Editing an antibody Fv against an HU family protein

A lysine at the start of a helix stands out in this site on the target, an HU family DNA-binding protein from Aquisalimonas. Next to it lie a short loop and a second helix rich in acidic side chains. The binder was an antibody Fv, with heavy chain (HC) and light chain (LC) each numbered sequentially. Every structure here was predicted and every statement about binding was inferred from those predictions, with nothing measured.

Target: MTKELKKAELIDSITERVDGVTKKQVHDVLQALADTVTYHVQEGTKATLPGLGKFLLTERAARQGRNPRTGQSIQIPAAKTPKFQPAKAFKSAVSG

Starting design: VH: QVQLVESGGGLVKPGGSLRLSCVSSGFTIGENAMSWVRQAPGGGLEWVANIGAFGTSAYYVDSVKGRFTSSRDNTKNSLFLQLNSLRAEDTGIYYCTREKNGTANWGQGTLVTVSS VL: DVVLTQSPLSLPVILGQPASISCRSSQSLEYAEGVNALNWFQQRPGQSPRRLIYKASNRASGVPERFSGSGSGTDFTLEISRVEAEDVGIYYCMQDIEEPHTFGQGTKVEIK

Folding the sequences together gives this model.
């Protein structure tokens, strides 16, 4: 089973690495980060997290799909979707 | 098995110094913040110091600030607490600990006695 | 600093009966929705402390089911559903929402 680092455990881990912050402050910073990235990506701006990568908006083209119940062809419309591009440094650190 | 073993306690006169050591087995301290907690005679617990995982930052309770210094040697899986200018109120059992993922077994502690 | 106040400080108990210890914090310990930085420790006679409960209500590994924690914000409770002889000792609450981490005064549990 792959273990997951959930929100509380993430906050705990960050707090242990930074002196002079409270767990509540770390929580608030993480919330603000998510809100800020979301807002700017919605506006079409790329948001870079140093050392990790960038978030950006992409567009998937309309395509044909299949109704899994009937097997009939269906039209799947174009959609805007968020994308994460890992930084080279992050890829290298994870891969070794 | 995770084990923490404290050493370096003893009898010392007020104004004296001691150096406490804590050696870990069963986990690598280099990935963890570590703490020192002391227990006075009669039972009270006091968190006295924390040293960050990378060894570059430490926090001290006001009663020991300027007198105690914590350090770590991750290559020896060891944590240290230098106790200077000791006072009678510093008497107690000193534990090192890691408080991670809801488990925290402490070592047996090392006794520091400050008495004339 | 965050002050934790335990009640009672001395708790004589009868084997097989429930027991309850309160911990009140000078400020809220909630740092994420439903998550509180409150721990309970047990120290048996002659032994080092061990964690029983973390994040107010989660039992640490190897802790018997008769121990449970509850509460949020500033008011927390440790309960022992059926006291056993091995439960004699001193119980401490502890907060780790901010440094310095602080402990309650301790509650001494002993069999009548």
């Amino acid at each position: 089973m792959t273990k997951e680092l959930k929100k509380a455990e993430l906050i705990d881990s960050i707090t242990e690495r930074v002196d002079g912050v409270t767990k509540k402050q770390v929580h608030d910073v993480l919330q603000a980060l998510a809100d800020t990235v979301t807002y700017h990506v919605q506006e079409g701006t790329k948001a870079t997290l140093p050392g990790l990568g960038k978030f950006l908006l992409t567009e998937r083209a309309a395509r044909q799909g299949r109704n899994p119940r009937t097997g009939q062809s269906i039209q799947i419309p174009a959609a805007k979707t968020p994308k994460f591009q890992p930084a080279k440094a992050f890829k290298s650190a994870v891969s070794g | 098995q995770v084990q923490l073993v404290e050493s370096g306690g003893g009898l010392v006169k007020p104004g004296g110094s001691l150096r406490l050591s804590c050696v870990s087995s069963g986990f690598t301290i280099g990935e963890n913040a570590m703490s020192w907690v002391r227990q006075a005679p009669g039972g009270g617990l006091e968190w006295v110091a924390n040293i960050g995982a990378f060894g570059t930052s430490a926090y001290y309770v006001d009663s020991v600030k300027g007198r105690f210094t914590s350090s770590r040697d991750n290559t020896k899986n060891s944590l240290f607490l230098q106790l200077n200018s000791l006072r009678a109120e510093d008497t107690g059992i000193y534990y090192c600990t890691r408080e991670k993922n809801g488990t925290a077994n402490w070592g047996q502690g090392t006794l520091v006695t400050v008495s004339s | 600093d965050v002050v934790l106040t335990q009640s009672p400080l001395s708790l004589p108990v009868i084997l097989g009966q429930p027991a309850s210890i309160s911990c009140r914090s000078s400020q809220s310990l909630e740092y994420a929705e439903g998550v509180n930085a409150l721990n309970w420790f047990q120290q048996r006679p002659g032994q080092s402390p061990r964690r029983l409960i973390y994040k107010a209500s989660n039992r640490a590994s190897g802790v018997p089911e008769r121990f449970s924690g509850s509460g949020s914000g500033t008011d927390f409770t440790l309960e022992i559903s059926r006291v056993e002889a091995e439960d004699v000792g001193i119980y401490y609450c502890m907060q780790d929402i901010e440094e310095p981490h602080t402990f309650g005064q301790g509650t001494k549990v002993e069999i009548k």

In the starting model, target K23 formed a salt bridge with LC D96, shared a backbone hydrogen bond with LC I97 and lay against LC Y31. LC K55 paired with target E9 and D12, while the HC met E16, R17 and D19. Each variant was built on the best design so far, called the reference, and compared with it. Below, binder residues carry HC or LC, and residues without a chain label belong to the target.

With LC D96→Q, predicted affinity fell. The aspartate in CDR-L3 had paired with K23, and the glutamine variant could not be placed on the target with confidence. Glutamine is polar but uncharged, so the lost salt bridge was a plausible cause.

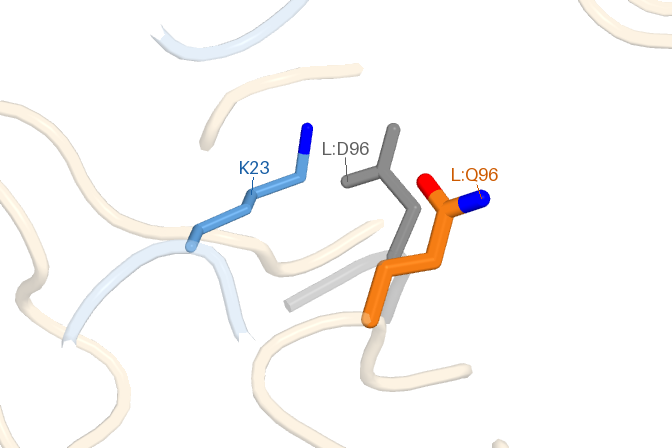
LC D96→Q beside target K23, with the old side chain in gray, the new one in orange and the target in blue. The close-ups each come from a single predicted structure, whose polar contacts are dashed; only those that persist from model to model count as bonds in the text.

LC E98→H ranked lower than the reference. The glutamate, also in CDR-L3, had rested against T22 in the target's loop. Histidine replaced a flexible acid with a mostly neutral ring near K23 and K24, which may have been a poorer match, but the model gave no reliable complex in which to check.

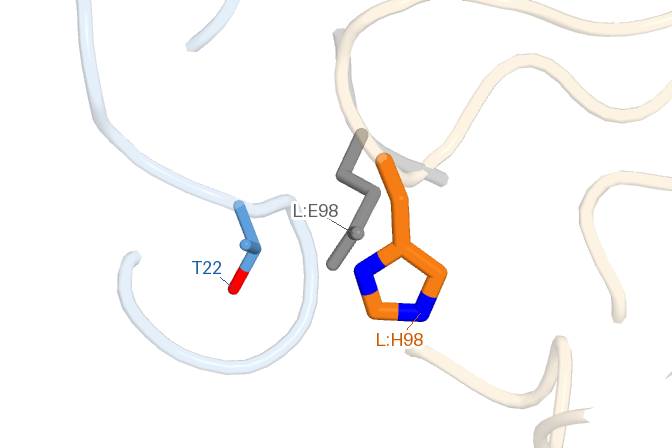
LC E98→H near target T22, with the variant laid onto the earlier design's pose.

LC D96→L was predicted to be damaging. Leucine is close to aspartate in shape but offers nothing to the charged tip of K23, and the binding pose became uncertain. Together with the glutamine result, this suggested that the charge mattered here.

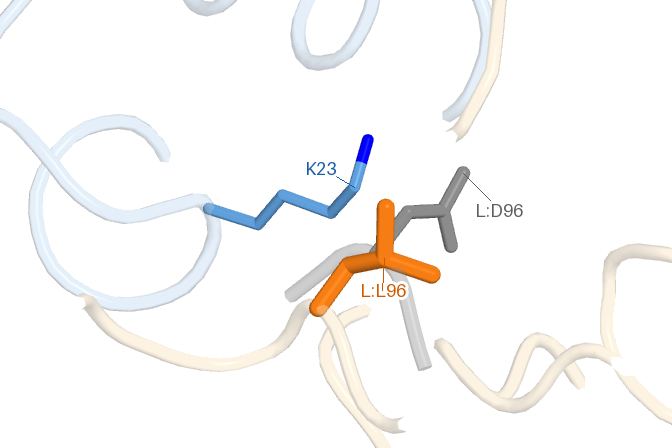
LC D96→L and target K23.

HC E99→Q made the design less likely to bind, by the model. This CDR-H3 glutamate had only grazed E16, and removing an acid near another acid might have seemed harmless. Yet no dependable pose emerged, and so faint a contact did not explain the loss.

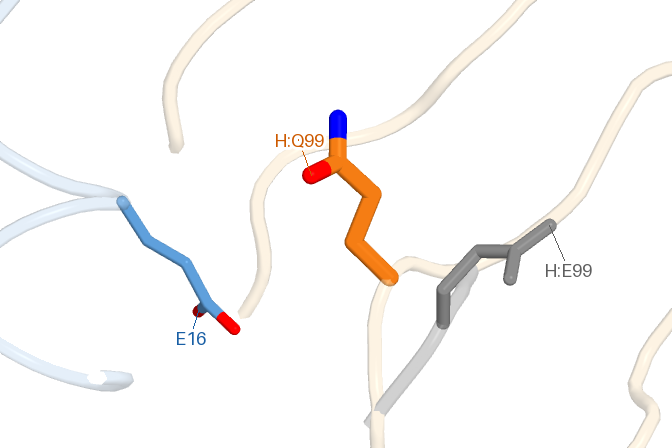
HC E99→Q near target E16, shown by overlaying the variant on the earlier design's pose.

HC A58→L left predicted affinity about where it was. Both alanine and leucine at this CDR-H2 position only brushed D19, so the extra bulk apparently found little to do. The starting design remained the reference.

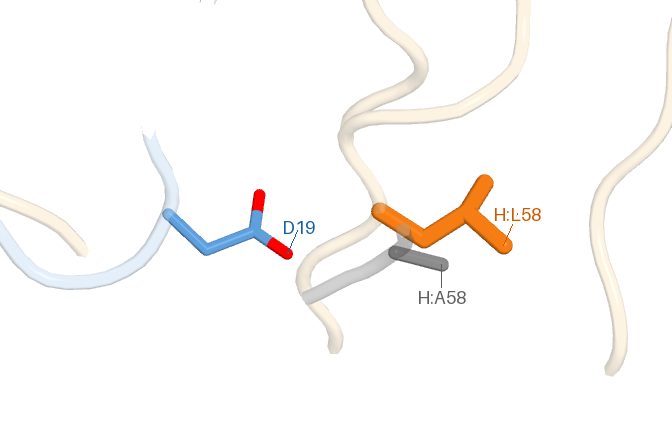
HC A58→L next to target D19.

With HC G52→K, predicted affinity rose sharply. The glycine in CDR-H2 had scarcely reached E16, whereas the lysine lay against both E16 and D19. A long side chain could fill the space where the helix gives way to the loop, and a positive charge probably suited these acidic neighbors, although no salt bridge was seen. This variant became the reference.

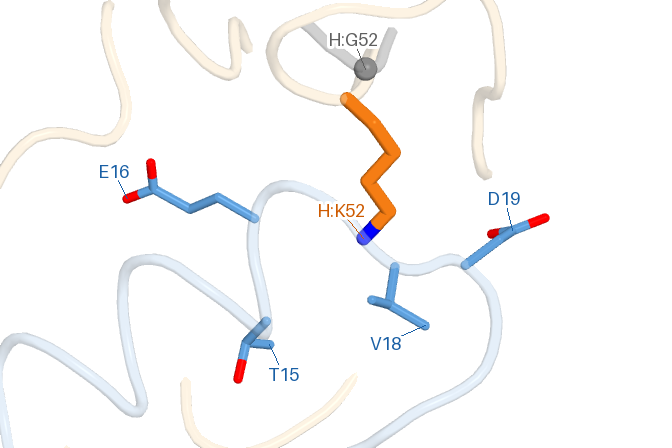
HC G52→K among target T15, E16, V18 and D19.

LC S28→D was expected to enhance affinity. The serine in CDR-L1 had made no lasting contact, while the aspartate variant formed a hydrogen bond to K24 involving the backbone. LC I97 also came to rest against K24, and HC K52 lost its contact with E16. An added acid may have suited this lysine-rich end of the site. The edit joined HC K52 in the reference.

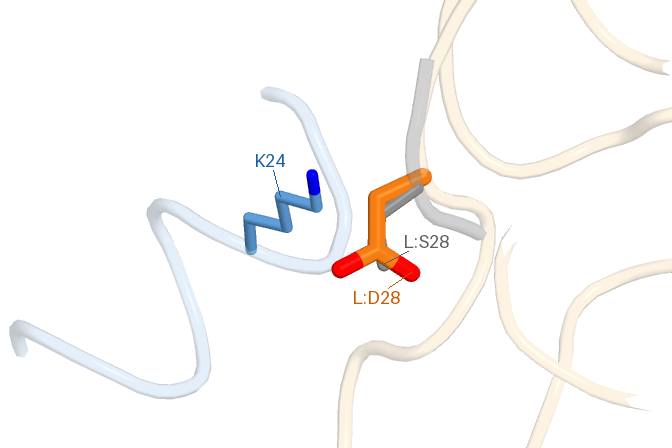
LC S28→D and target K24.

LC E30→D was predicted to be tolerated, with no clear gain. Either acid made only glancing contact with K24. Further along CDR-L1, LC A32 settled against A8, and LC E33 gained a salt bridge with K7 and a hydrogen bond to H27. These new contacts did not lift the ranking, and the edit was not kept.

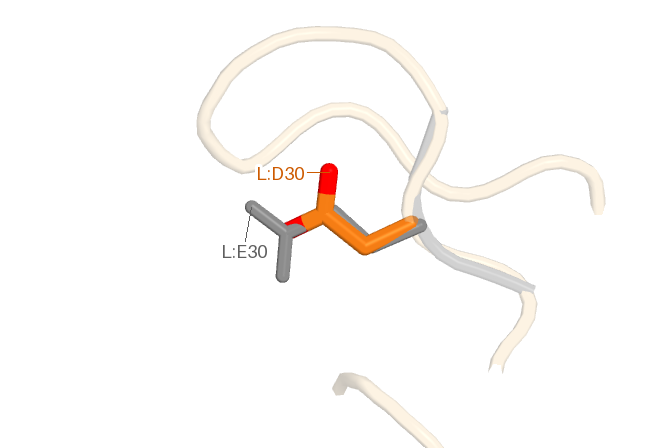
LC E30→D, with no target residue close enough to be drawn.

HC G102→E ranked level with the reference. Neither residue at this CDR-H3 position held a steady contact with the target, so the new charge presumably had no partner to attract or repel. The glycine stayed.

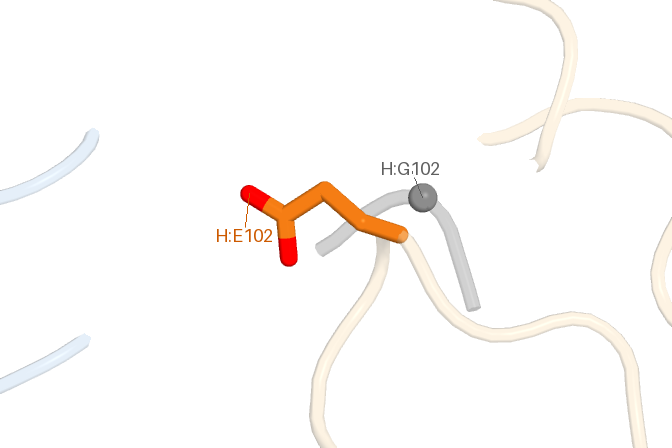
HC G102→E, with no target residue near enough to appear.

LC D96→W was expected to reduce affinity greatly. Tryptophan lay against D12 and K23, but the salt bridge was gone. Contacts were gained between HC K52 and E16, LC Y31 and D12, and LC A32 and A8, while HC N101 lost a hydrogen bond to D12 and LC Y31 lost its packing against K24. Amide, aliphatic and aromatic replacements had now all ranked below aspartate, suggesting that added surface could not substitute for the charge pair.

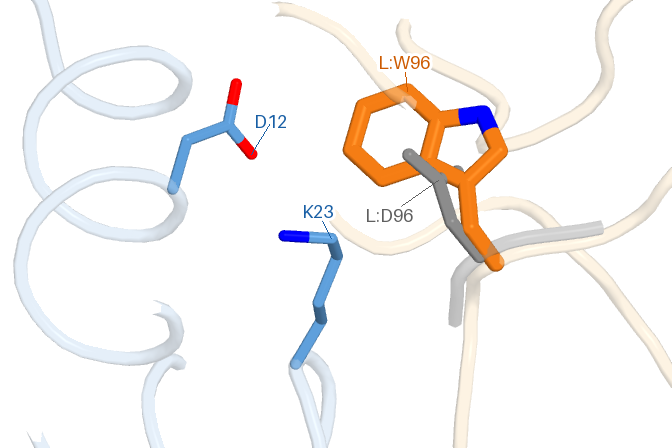
LC D96→W with target D12 and K23.

Predicted affinity dropped with HC S57→L. In the current reference this CDR-H2 serine was only lightly in touch with D19, and leucine pressed more closely against it. Covering a carboxylate with a nonpolar group can displace water without replacing its hydrogen bonds, which may be why more contact did not help.

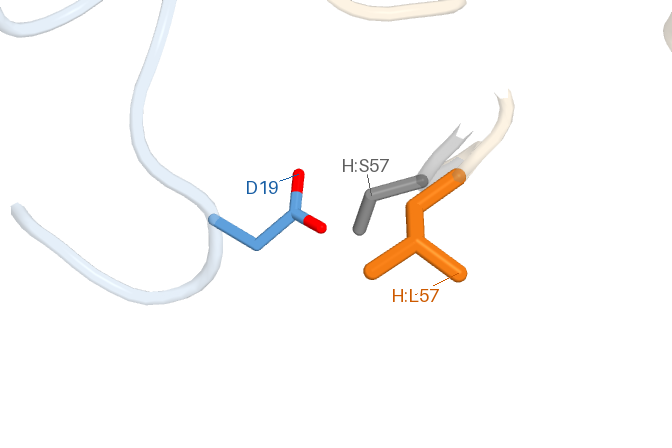
HC S57→L against target D19.

HC N101→G made little difference to the ranking. The asparagine in CDR-H3 had hydrogen-bonded to D12, and glycine kept no regular contact with the target. The bond seemed dispensable, perhaps because D12 had other partners in the LC. The reference was unchanged.

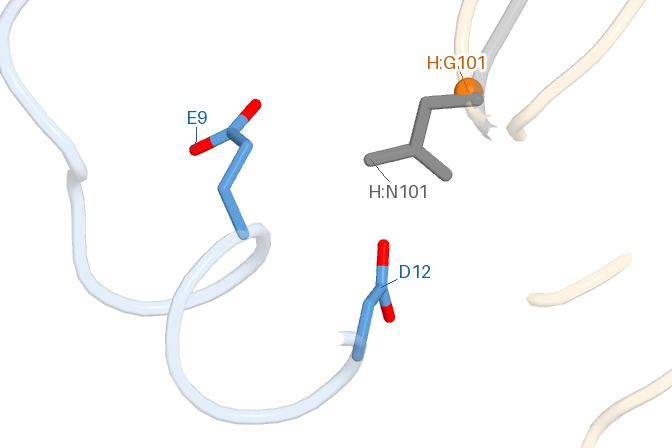
HC N101→G near target E9 and D12.

HC N101→D was about as likely to bind as the reference, by the model. The hydrogen bond gave way to a negative charge close to D12, and LC K55 lost its salt bridge with E9. Both changes looked unfavorable, and the contacts did not explain why they cost so little. The edit was not carried forward.

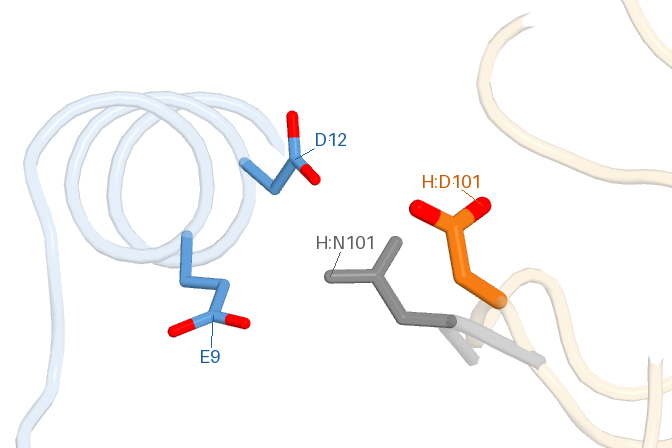
HC N101→D facing target E9 and D12.

LC A32→T was predicted to be advantageous. The alanine in CDR-L1 had only skimmed A8, I11 and H27, whereas threonine sat against all of them and hydrogen-bonded to H27. Its methyl and hydroxyl groups appeared to suit this partly nonpolar patch between the helices. LC Y31 gained a backbone hydrogen bond with H27, and LC E33 paired with K7. In exchange, LC D28 and LC I97 lost their contacts with K24, and LC Y31 moved off A8. This variant became the reference.

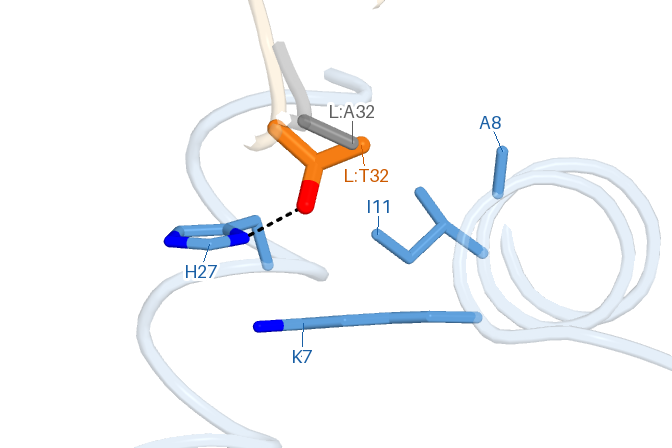
LC A32→T among target K7, A8, I11 and H27.

HC K52→T lowered predicted affinity. By now the lysine lay along V18 and D19, and threonine kept only the contact with D19. HC S57 gained a hydrogen bond to D19, but HC A53 no longer rested against E16. As with glycine, the shorter, neutral residue ranked below lysine, though reach and charge could not be told apart. The lysine was retained.

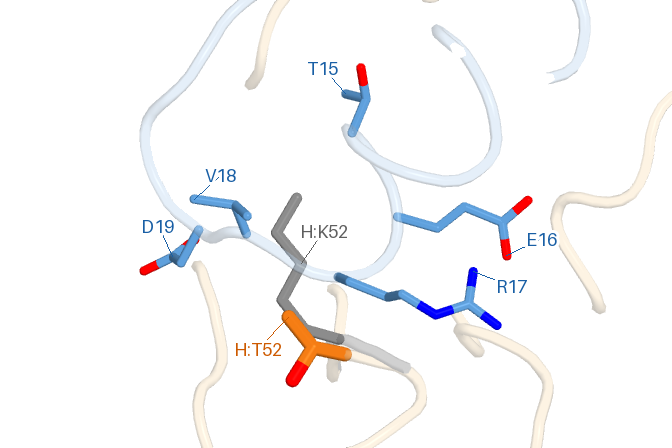
HC K52→T with target T15, E16, R17, V18 and D19.

The best design overall was HC G52→K + LC S28→D + LC A32→T. It ranked far higher than the start, and its interface was predicted with moderate confidence.

Final design: VH: QVQLVESGGGLVKPGGSLRLSCVSSGFTIGENAMSWVRQAPGGGLEWVANIKAFGTSAYYVDSVKGRFTSSRDNTKNSLFLQLNSLRAEDTGIYYCTREKNGTANWGQGTLVTVSS VL: DVVLTQSPLSLPVILGQPASISCRSSQDLEYTEGVNALNWFQQRPGQSPRRLIYKASNRASGVPERFSGSGSGTDFTLEISRVEAEDVGIYYCMQDIEEPHTFGQGTKVEIK

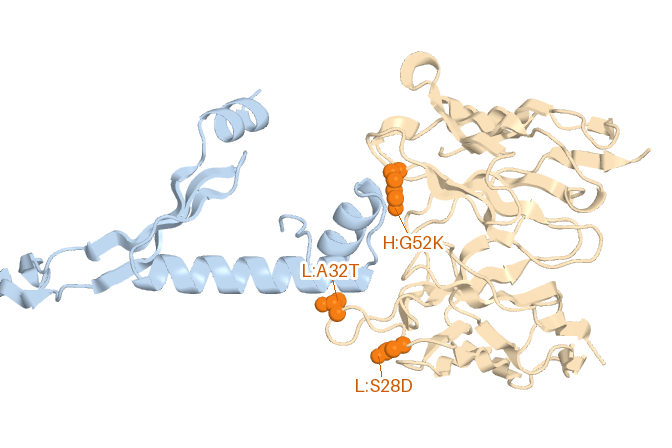
The whole final complex, with the target in pale blue, the binder in pale orange and the side chains that differ from the start as orange spheres.

For this target, the predictions favored an acid at LC 96 to pair with K23, a long, positive side chain at HC 52 beside V18 and D19, and a small, branched, hydroxyl-bearing residue at LC 32 against A8, I11 and H27. Aspartate was also preferred at LC 28, although its bond to K24 did not persist. The final model further rested on LC Y31 spanning I11, D12, K23, K24 and H27, LC K55 pairing with E9 and D12, LC E33 pairing with K7, LC I97 bonding to the K23 backbone, and HC A33, A53 and F54 covering E16 and R17. None of these was tested by an edit.

The predictions argued against neutral replacements for LC D96, threonine at HC 52, leucine at HC 57 against D19, histidine at LC 98 and glutamine at HC 99. The edits tried at HC 58, 101 and 102 and at LC 30 mattered little. Overall, added contact appeared to pay when the side chain matched the charge and polarity of the surface it met.